The target is a YCII-related domain-containing protein from Fonsecaea.

Target sequence: MATAPPQKSEWLIVVHDLPDTADRRRELLPKHGEDRKNDPAGFWVFGGALLDEPALAGKPISMTGSCMLAYAESKEEILERLERDVLVTGKVWDWEKLQVYPFWRPARPSI

Starting minibinder sequence: NVLEAALDAVAARGKFKNAKELLRFAERIARRYGREYFGVDSEEGKKKVEIFKQQVQDLALYMYMFYLN

In silico complex, binder last:
Amino acid sequence: MATAPPQKSEWLIVVHDLPDTADRRRELLPKHGEDRKNDPAGFWVFGGALLDEPALAGKPISMTGSCMLAYAESKEEILERLERDVLVTGKVWDWEKLQVYPFWRPARPSI
Amino acid sequence: NVLEAALDAVAARGKFKNAKELLRFAERIARRYGREYFGVDSEEGKKKVEIFKQQVQDLALYMYMFYLN
Repeated sequence: MATAPPQKSEWLIVVHDLPDTADRRRELLPKHGEDRKNDPAGFWVFGGALLDEPALAGKPISMTGSCMLAYAESKEEILERLERDVLVTGKVWDWEKLQVYPFWRPARPSI
Repeated sequence: NVLEAALDAVAARGKFKNAKELLRFAERIARRYGREYFGVDSEEGKKKVEIFKQQVQDLALYMYMFYLN
């Protein structure tokens, strides 16, 4: 009675922004966020913005890219979702330099 | 750290109808914390409050995307 488990695993995604796109990123980010809420539950494990410097109160944020961890069956599934992302179609993310890596994290409790 | 405190206050509400509602709440929180921290008696303080407000809104969107609701 053994069956193969679902074929999902984690994928690390790193992408930097194209030059001179900060204003466009800010304009598109609310829709980007709404679109993520409509993605299948559990698909996005975590995500965040890459910054050129650590965030300090009262200093403007300069986001330079994105890093995400997705839970998906294949790299192709990741690419199909990302190619229609508003940050790709709106020419914020440097699609040609998108980095997608299979990823494994130890499942350990915090100390 | 006043930035983390503001973000924690936004996170404490936890649920938002949409990104616009989150951004409006984040602005209110950021102005409250920013006015207290930077002061509003000088033009520099007022300017820092506006920078802080945008900073909190930018970061709160990422909390909305991955952690809130």

All structures and effects on binding described here are computational predictions, not measurements.

## Design 1

The binder receives Ala19Val/Tyr64Trp. Ala19, in its second helix, rests against target Pro30 and Glu34, while Tyr64, in its third, contacts target Lys37 and hydrogen-bonds to Glu34. This design is predicted to bind more tightly and becomes the template, the basis for further substitutions.

Val19 keeps the same partners. Trp64 gives up the Glu34 hydrogen bond but also covers target Gly33, and binder Phe66 and Tyr67 gain contacts with target Met68 and Phe46, respectively. The broader ring may suit this target helix, although neither substitution is tested alone.

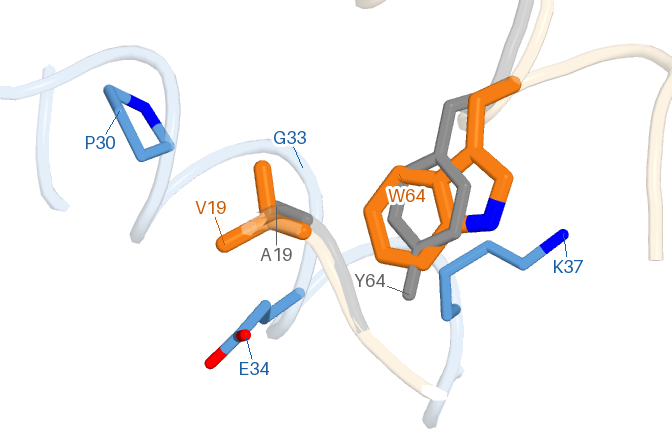
Ala19Val/Tyr64Trp beside target Pro30, Gly33, Glu34 and Lys37, with old side chains gray, new ones orange and target residues blue. The close-ups each come from a single predicted structure, whose polar contacts are dashed; only those that persist from model to model count as bonds in the text.

## Design 2

Phe38His alters a second-helix ring that lies against Ala57 and Gly58 in a target loop. A large impairment of predicted binding follows, and the template stands. His38 makes no lasting target contact, and binder Leu3 and Ile51 lose some packing on that loop, suggesting that a hydrophobic cluster depends on the phenylalanine.

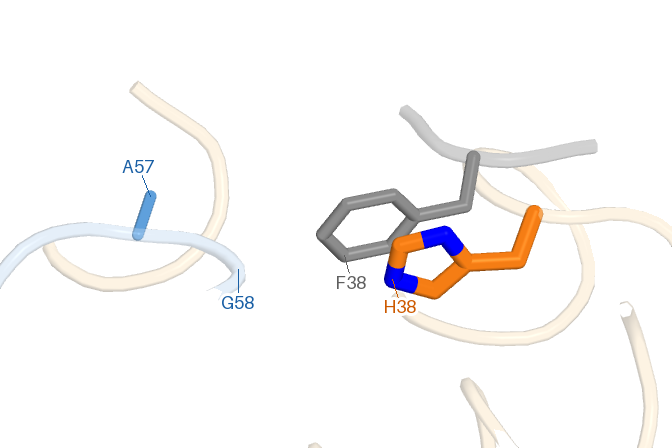
Phe38His with target Ala57 and Gly58.

## Design 3

Gln54Phe/Tyr62Val changes the third helix, where Gln54 touches target Arg26, and Tyr62 hydrogen-bonds to target Arg25 while lying against Leu29, Gly48, Ala49 and Met63. The pair leaves the modelled hold far looser and is discarded. Phe54 finds no stable partner, and Val62 retains only target Gly48 and Met63. Valine is probably too short for the site, though either substitution may contribute.

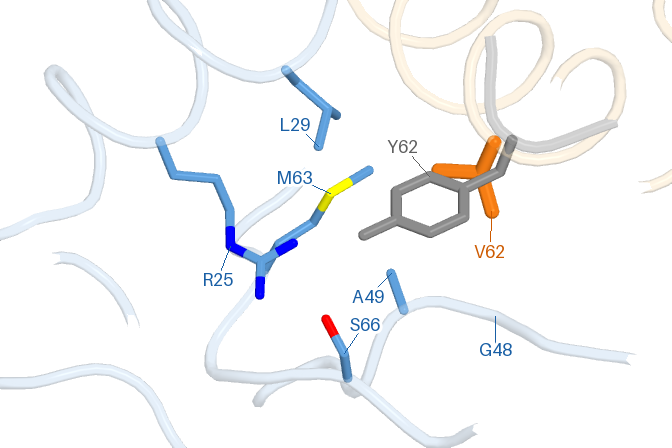
Tyr62Val with target Arg25, Leu29, Gly48, Ala49 and Met63.

## Design 4

Phe66Leu replaces a third-helix ring that contacts target Arg36, Trp44, Phe46, Gly47 and Met68. The computed effect on binding is strongly unfavorable, so Phe66 stays. Leucine reaches only target Phe46 and Gly47, implying that this partly aromatic surface needs size and shape as well as hydrophobicity.

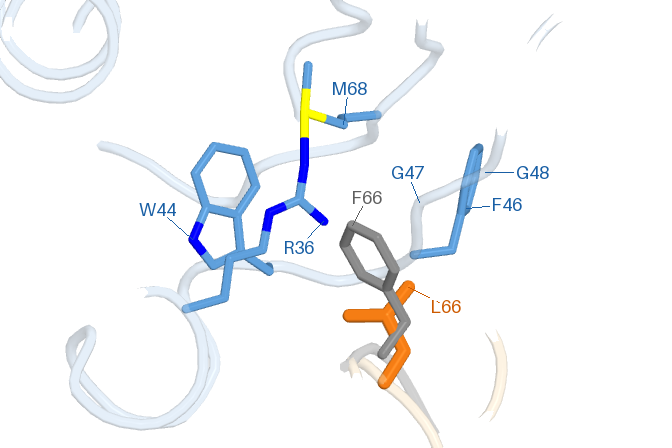
Phe66Leu among target Arg36, Trp44, Phe46, Gly47 and Met68.

## Design 5

Tyr62Gln/Leu68Lys replaces the tyrosine bonded to target Arg25 and a leucine in the binder's tail whose backbone bonds to target Lys37. The change seems to hurt predicted binding greatly and is not kept. Gln62 touches only target Ala49 and Met63, and Lys68 has no steady partner. Lost ring packing and a positive charge near target Lys37 could both matter.

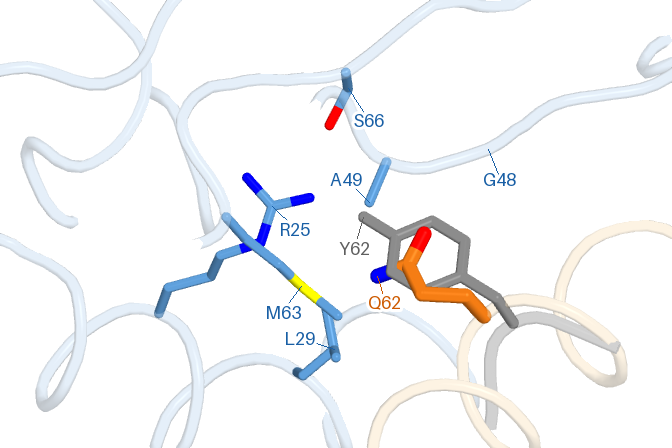
Tyr62Gln with target Arg25, Leu29, Ala49 and Met63.

## Design 6

Tyr62Asp alone removes the ring spanning target Arg25, Leu29, Gly48, Ala49 and Met63. This design is expected to bind much more loosely than the template, which is retained. Asp62 forms a salt bridge with target Arg25 but otherwise touches only Met63. A charge pair apparently cannot replace the ring's packing.

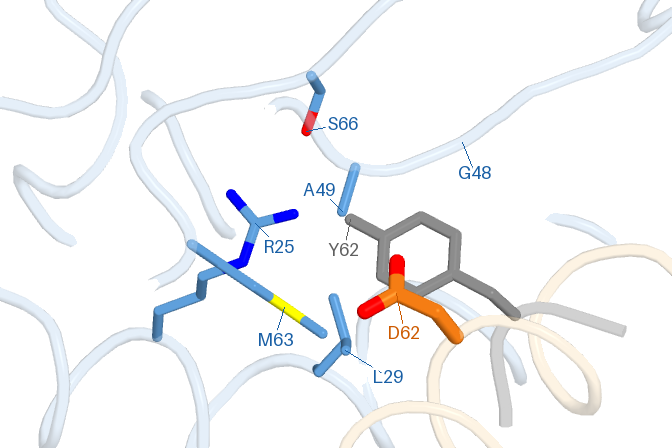
Tyr62Asp with target Arg25, Leu29, Gly48, Ala49 and Met63.

## Design 7

In Leu59Ala/Tyr62Met, the outgoing third-helix leucine grazes target Ala55, Ile61 and Met63, and the tyrosine fills the site beside target Arg25 and Leu29. Severe impairment of binding is predicted, and the pair is dropped. Ala59 has no stable contact, and Met62 meets only target Gly48 and Ala49. A flexible chain may replace the ring poorly, but the shortening at position 59 confounds this reading.

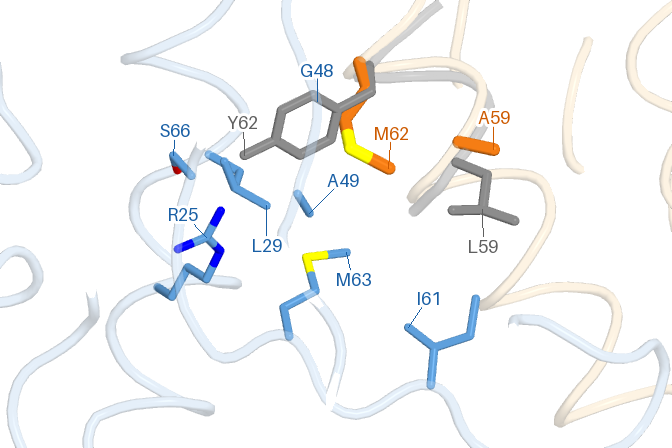
Leu59Ala/Tyr62Met with target Arg25, Leu29, Gly48, Ala49, Ile61 and Met63.

## Design 8

Tyr62Asn puts a small amide in place of the ring that reaches target Arg25 and Leu29. It leaves the computed hold much looser, so tyrosine remains. Asn62 contacts only target Met63. Because this neutral residue fares like aspartate, the missing tyrosine is a likelier cause than charge.

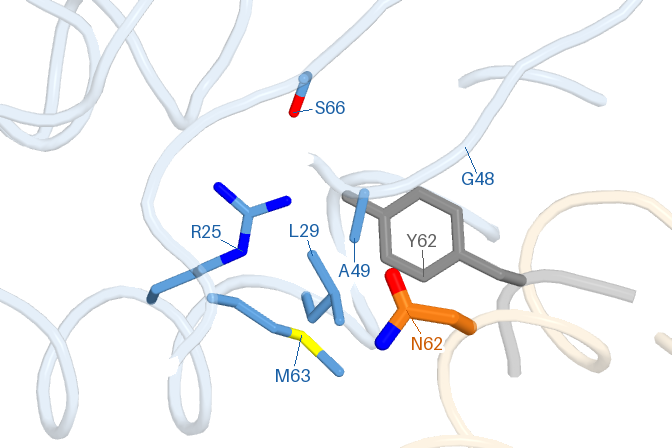
Tyr62Asn with target Arg25, Leu29, Ala49 and Met63.

## Design 9

Trp64Gln replaces the indole lying across target Gly33, Glu34 and Lys37. Its predicted effect on binding is highly unfavorable, and it is rejected. The binder cannot be placed reliably on the target, so no contacts are available to explain the result.

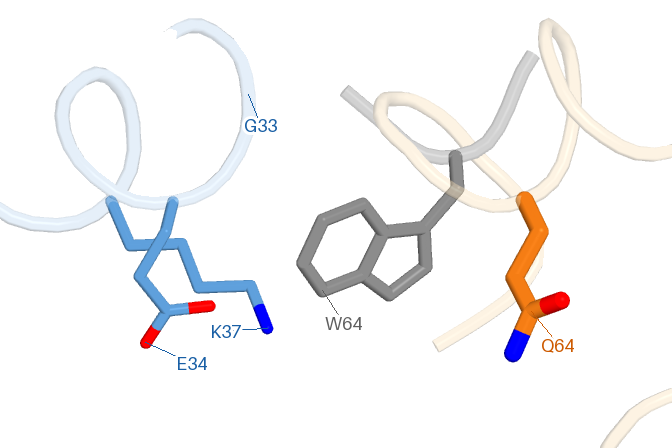
Trp64Gln with target Gly33, Glu34 and Lys37.

## Design 10

Tyr62Glu/Tyr67Phe changes two third-helix tyrosines, the first bonded to target Arg25 and the second resting on target Phe46. The pair seems to hurt modelled binding, though less drastically than the earlier position 62 designs, and is set aside. Glu62 forms a salt bridge with target Arg25 and touches Ala49 and Met63, while Phe67 loses its contact. Glutamate may combine charge and reach better than aspartate, but its effect is not isolated.

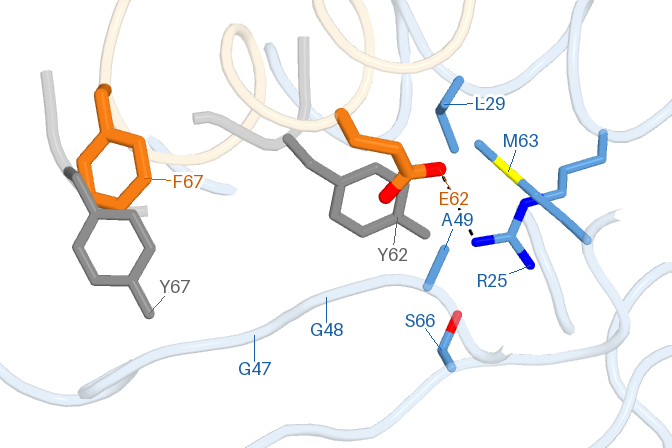
Tyr62Glu/Tyr67Phe with target Arg25, Leu29, Gly47, Ala49 and Met63.

## Design 11

Ile51Ser/Phe66Gln affects both ends of the third helix's binding face. Ile51 lies on target Gly58, Lys59 and Pro60, and Phe66 on the patch around target Trp44 and Phe46. The design is predicted to bind far more loosely and is abandoned. No dependable arrangement of the complex emerges, so lost hydrophobic packing is only a conjecture.

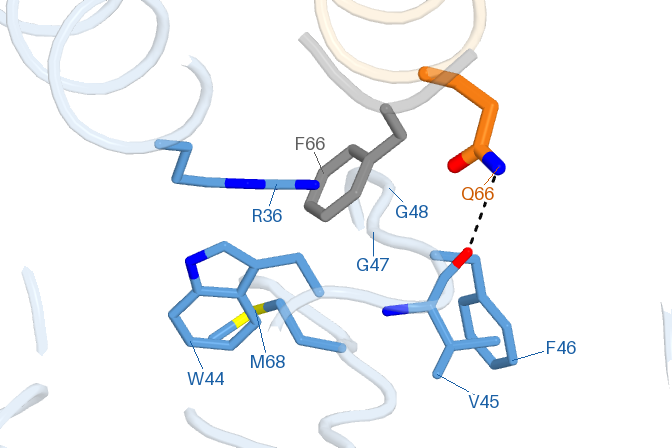
Phe66Gln with target Arg36, Trp44, Phe46 and Met68.

## Design 12

Leu3Glu introduces a charge in the first helix, where leucine touches target Ala55 and Ala57. Impaired binding follows in the prediction, and Leu3 is kept. Glu3 merely brushes target Gly58 and Lys59, and binder Phe38 and Ile51 lose contacts with that loop. The carboxylate probably disturbs their shared hydrophobic cluster.

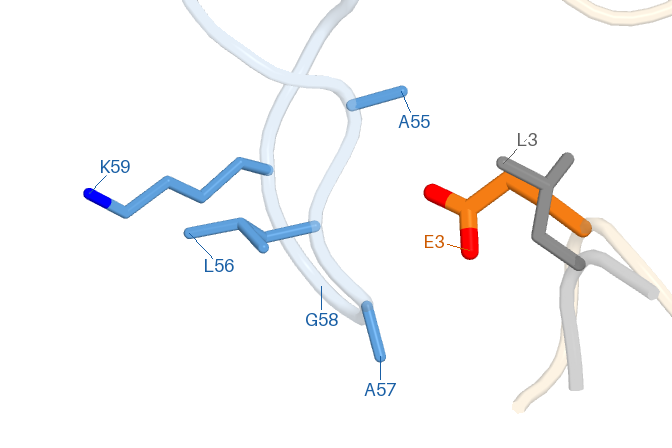
Leu3Glu beside the target loop from Ala55 to Lys59.

## Design 13

Phe25Tyr/Trp64Tyr changes a second-helix residue with no steady target contact, together with the tryptophan covering target Gly33, Glu34 and Lys37. The predicted hold is left looser, and the template stands. Tyr25 also lacks a partner, and Tyr64 touches only target Lys37. This is consistent with a benefit from tryptophan in the first design, although Tyr25 could act indirectly.

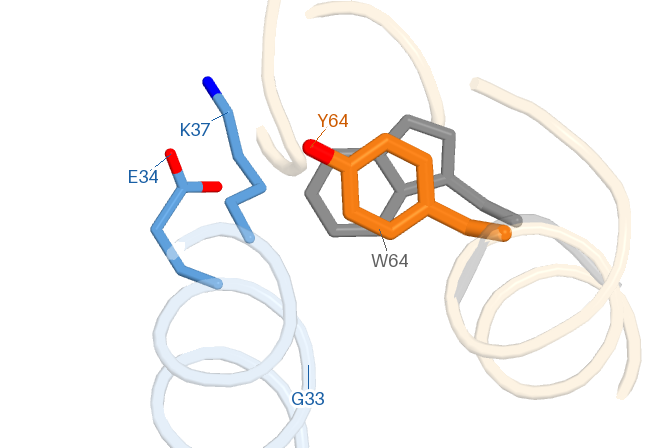
Trp64Tyr with target Gly33, Glu34 and Lys37.

## Design 14

Trp64His places a smaller, more polar ring where the indole meets target Gly33, Glu34 and Lys37. The modelled effect on binding is very unfavorable, and Trp64 stays. His64 only skims target Lys37, and binder Leu68 loses its backbone bond to that residue. A broad ring appears to be needed here.

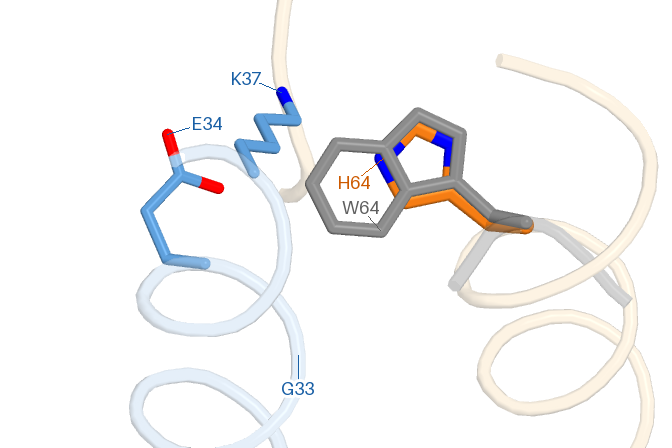
Trp64His with target Gly33, Glu34 and Lys37.

## Design 15

Gln55Asn shortens a third-helix amide that hydrogen-bonds to the backbone of target Leu56, Gly58 and Lys59 and touches Ala57 and Ile61. The change seems to help predicted binding, and this design becomes the template. Asn55 bonds to the backbone of target Leu56, Ala57, Lys59 and Ile61 and still rests against Ile61. The shorter side chain probably aligns its donor and acceptor better with the loop.

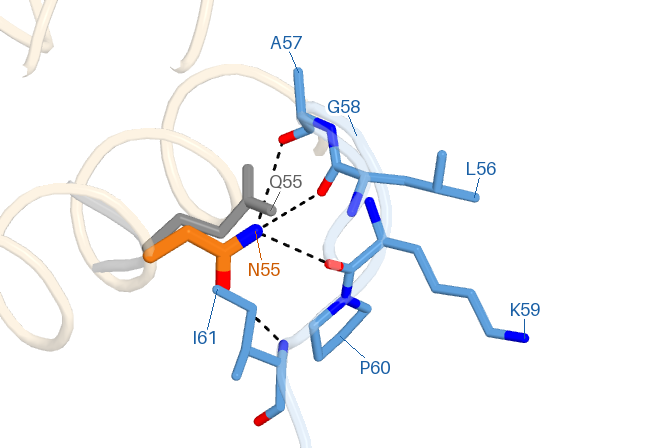
Gln55Asn beside the target loop from Leu56 to Ile61.

## Design 16

Asn55Asp/Met65Val replaces that loop-binding amide and a third-helix methionine contacting target Leu29, His32, Gly33 and Arg36. The design is computed to bind much more loosely than the new template and is discarded. Asp55 keeps a backbone bond only to target Ile61, and Val65 loses packing on target Leu29 and Arg36. Aspartate's lack of a side-chain donor and valine's short reach may both contribute.

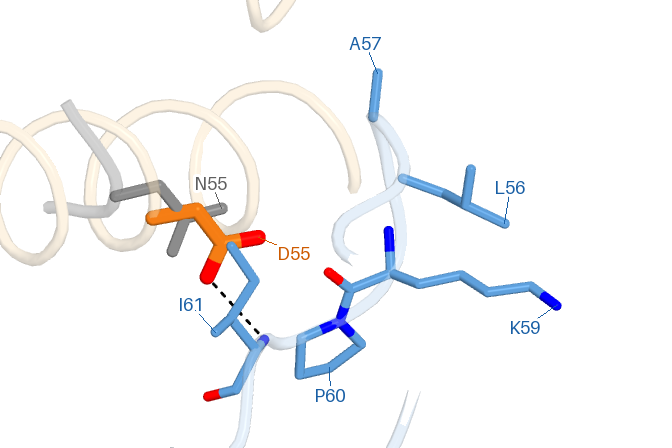
Asn55Asp with target Leu56, Ala57, Lys59, Pro60 and Ile61.

## Design 17

Asp58Glu/Met65Ile lengthens the third-helix acid paired with target Arg26 and replaces the methionine reaching target Leu29 and His32. A large impairment of binding is predicted, and neither substitution is retained. Glu58 preserves the salt bridge and adds target Met63, whereas Ile65 touches only target Gly33 and Arg36. The contacts point toward a poor fit of branched isoleucine, without excluding a cost from glutamate.

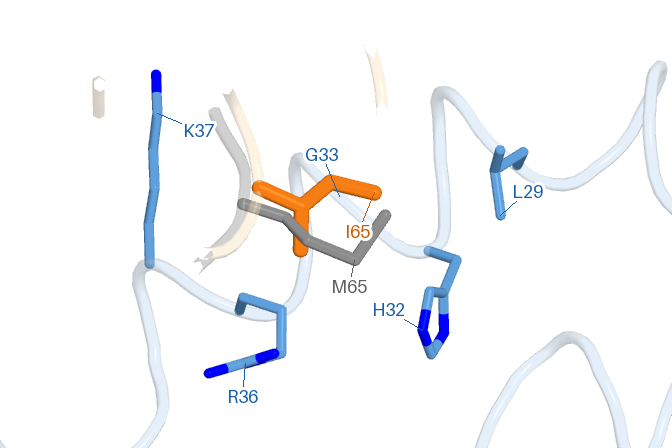
Met65Ile with target Leu29, His32, Gly33 and Arg36.

## Design 18

Tyr62Arg/Leu68Asp introduces charges where the template hydrogen-bonds to target Arg25 and Lys37, respectively. It leaves the expected hold far looser and is rejected. The modelled placement is too uncertain to interpret, though arginine might be repelled by target Arg25.

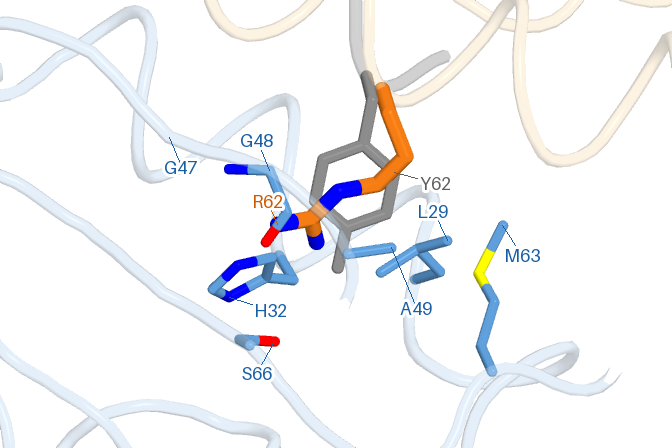
Tyr62Arg with target Leu29, His32, Gly48, Ala49 and Met63.

## Design 19

Met65Leu changes only the side chain lying along target Leu29, His32, Gly33 and Arg36. Its predicted effect on binding is strongly unfavorable, so methionine stays. Leu65 keeps the backbone bond to target Arg36 but packs against just His32 and Gly33. Like valine and isoleucine, it misses target Leu29, suggesting that the site suits a long, unbranched chain.

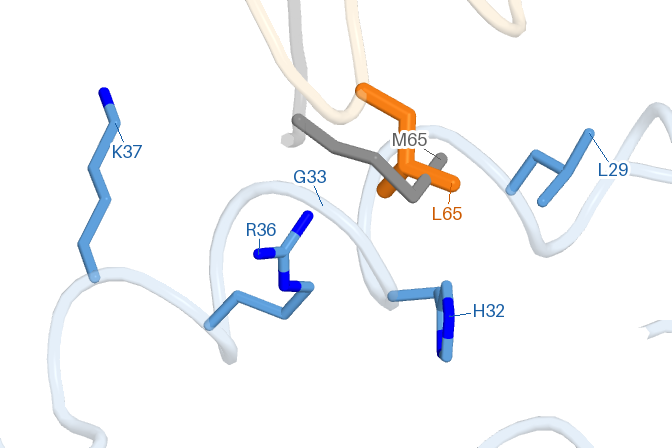
Met65Leu with target Leu29, His32, Gly33 and Arg36.

## The final design and the target's preferences

The best design is Design 15, which carries Ala19Val/Gln55Asn/Tyr64Trp. It has a confidently modelled interface and is predicted to bind far better than the starting binder.

Final sequence: NVLEAALDAVAARGKFKNVKELLRFAERIARRYGREYFGVDSEEGKKKVEIFKQNVQDLALYMWMFYLN

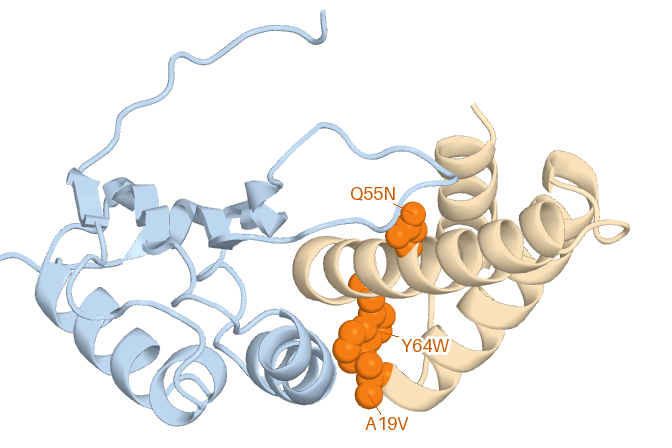
The final complex, with the target pale blue, the binder pale orange and the side chains that differ from the start as orange spheres.

The predictions favor an interface carried mainly by the binder's third helix. They prefer tyrosine at position 62, combining ring packing with a hydrogen bond to target Arg25, and tryptophan at 64, spread over target Gly33, Glu34 and Lys37. Unbranched methionine at 65 reaches target Leu29, and phenylalanine at 66 covers the patch around target Trp44 and Phe46. Binder Val19 and the salt bridge from Asp58 to target Arg26 are retained, but their separate contributions are untested.

Against the target loop from Ala55 to Ile61, the predictions favor a short neutral amide at binder position 55, supported by hydrophobic Leu3, Phe38 and probably Ile51. They disfavor polar replacements in this cluster, smaller side chains at 62, 64 and 66, branching at 65, and the exchange of Tyr62's packing for a salt bridge.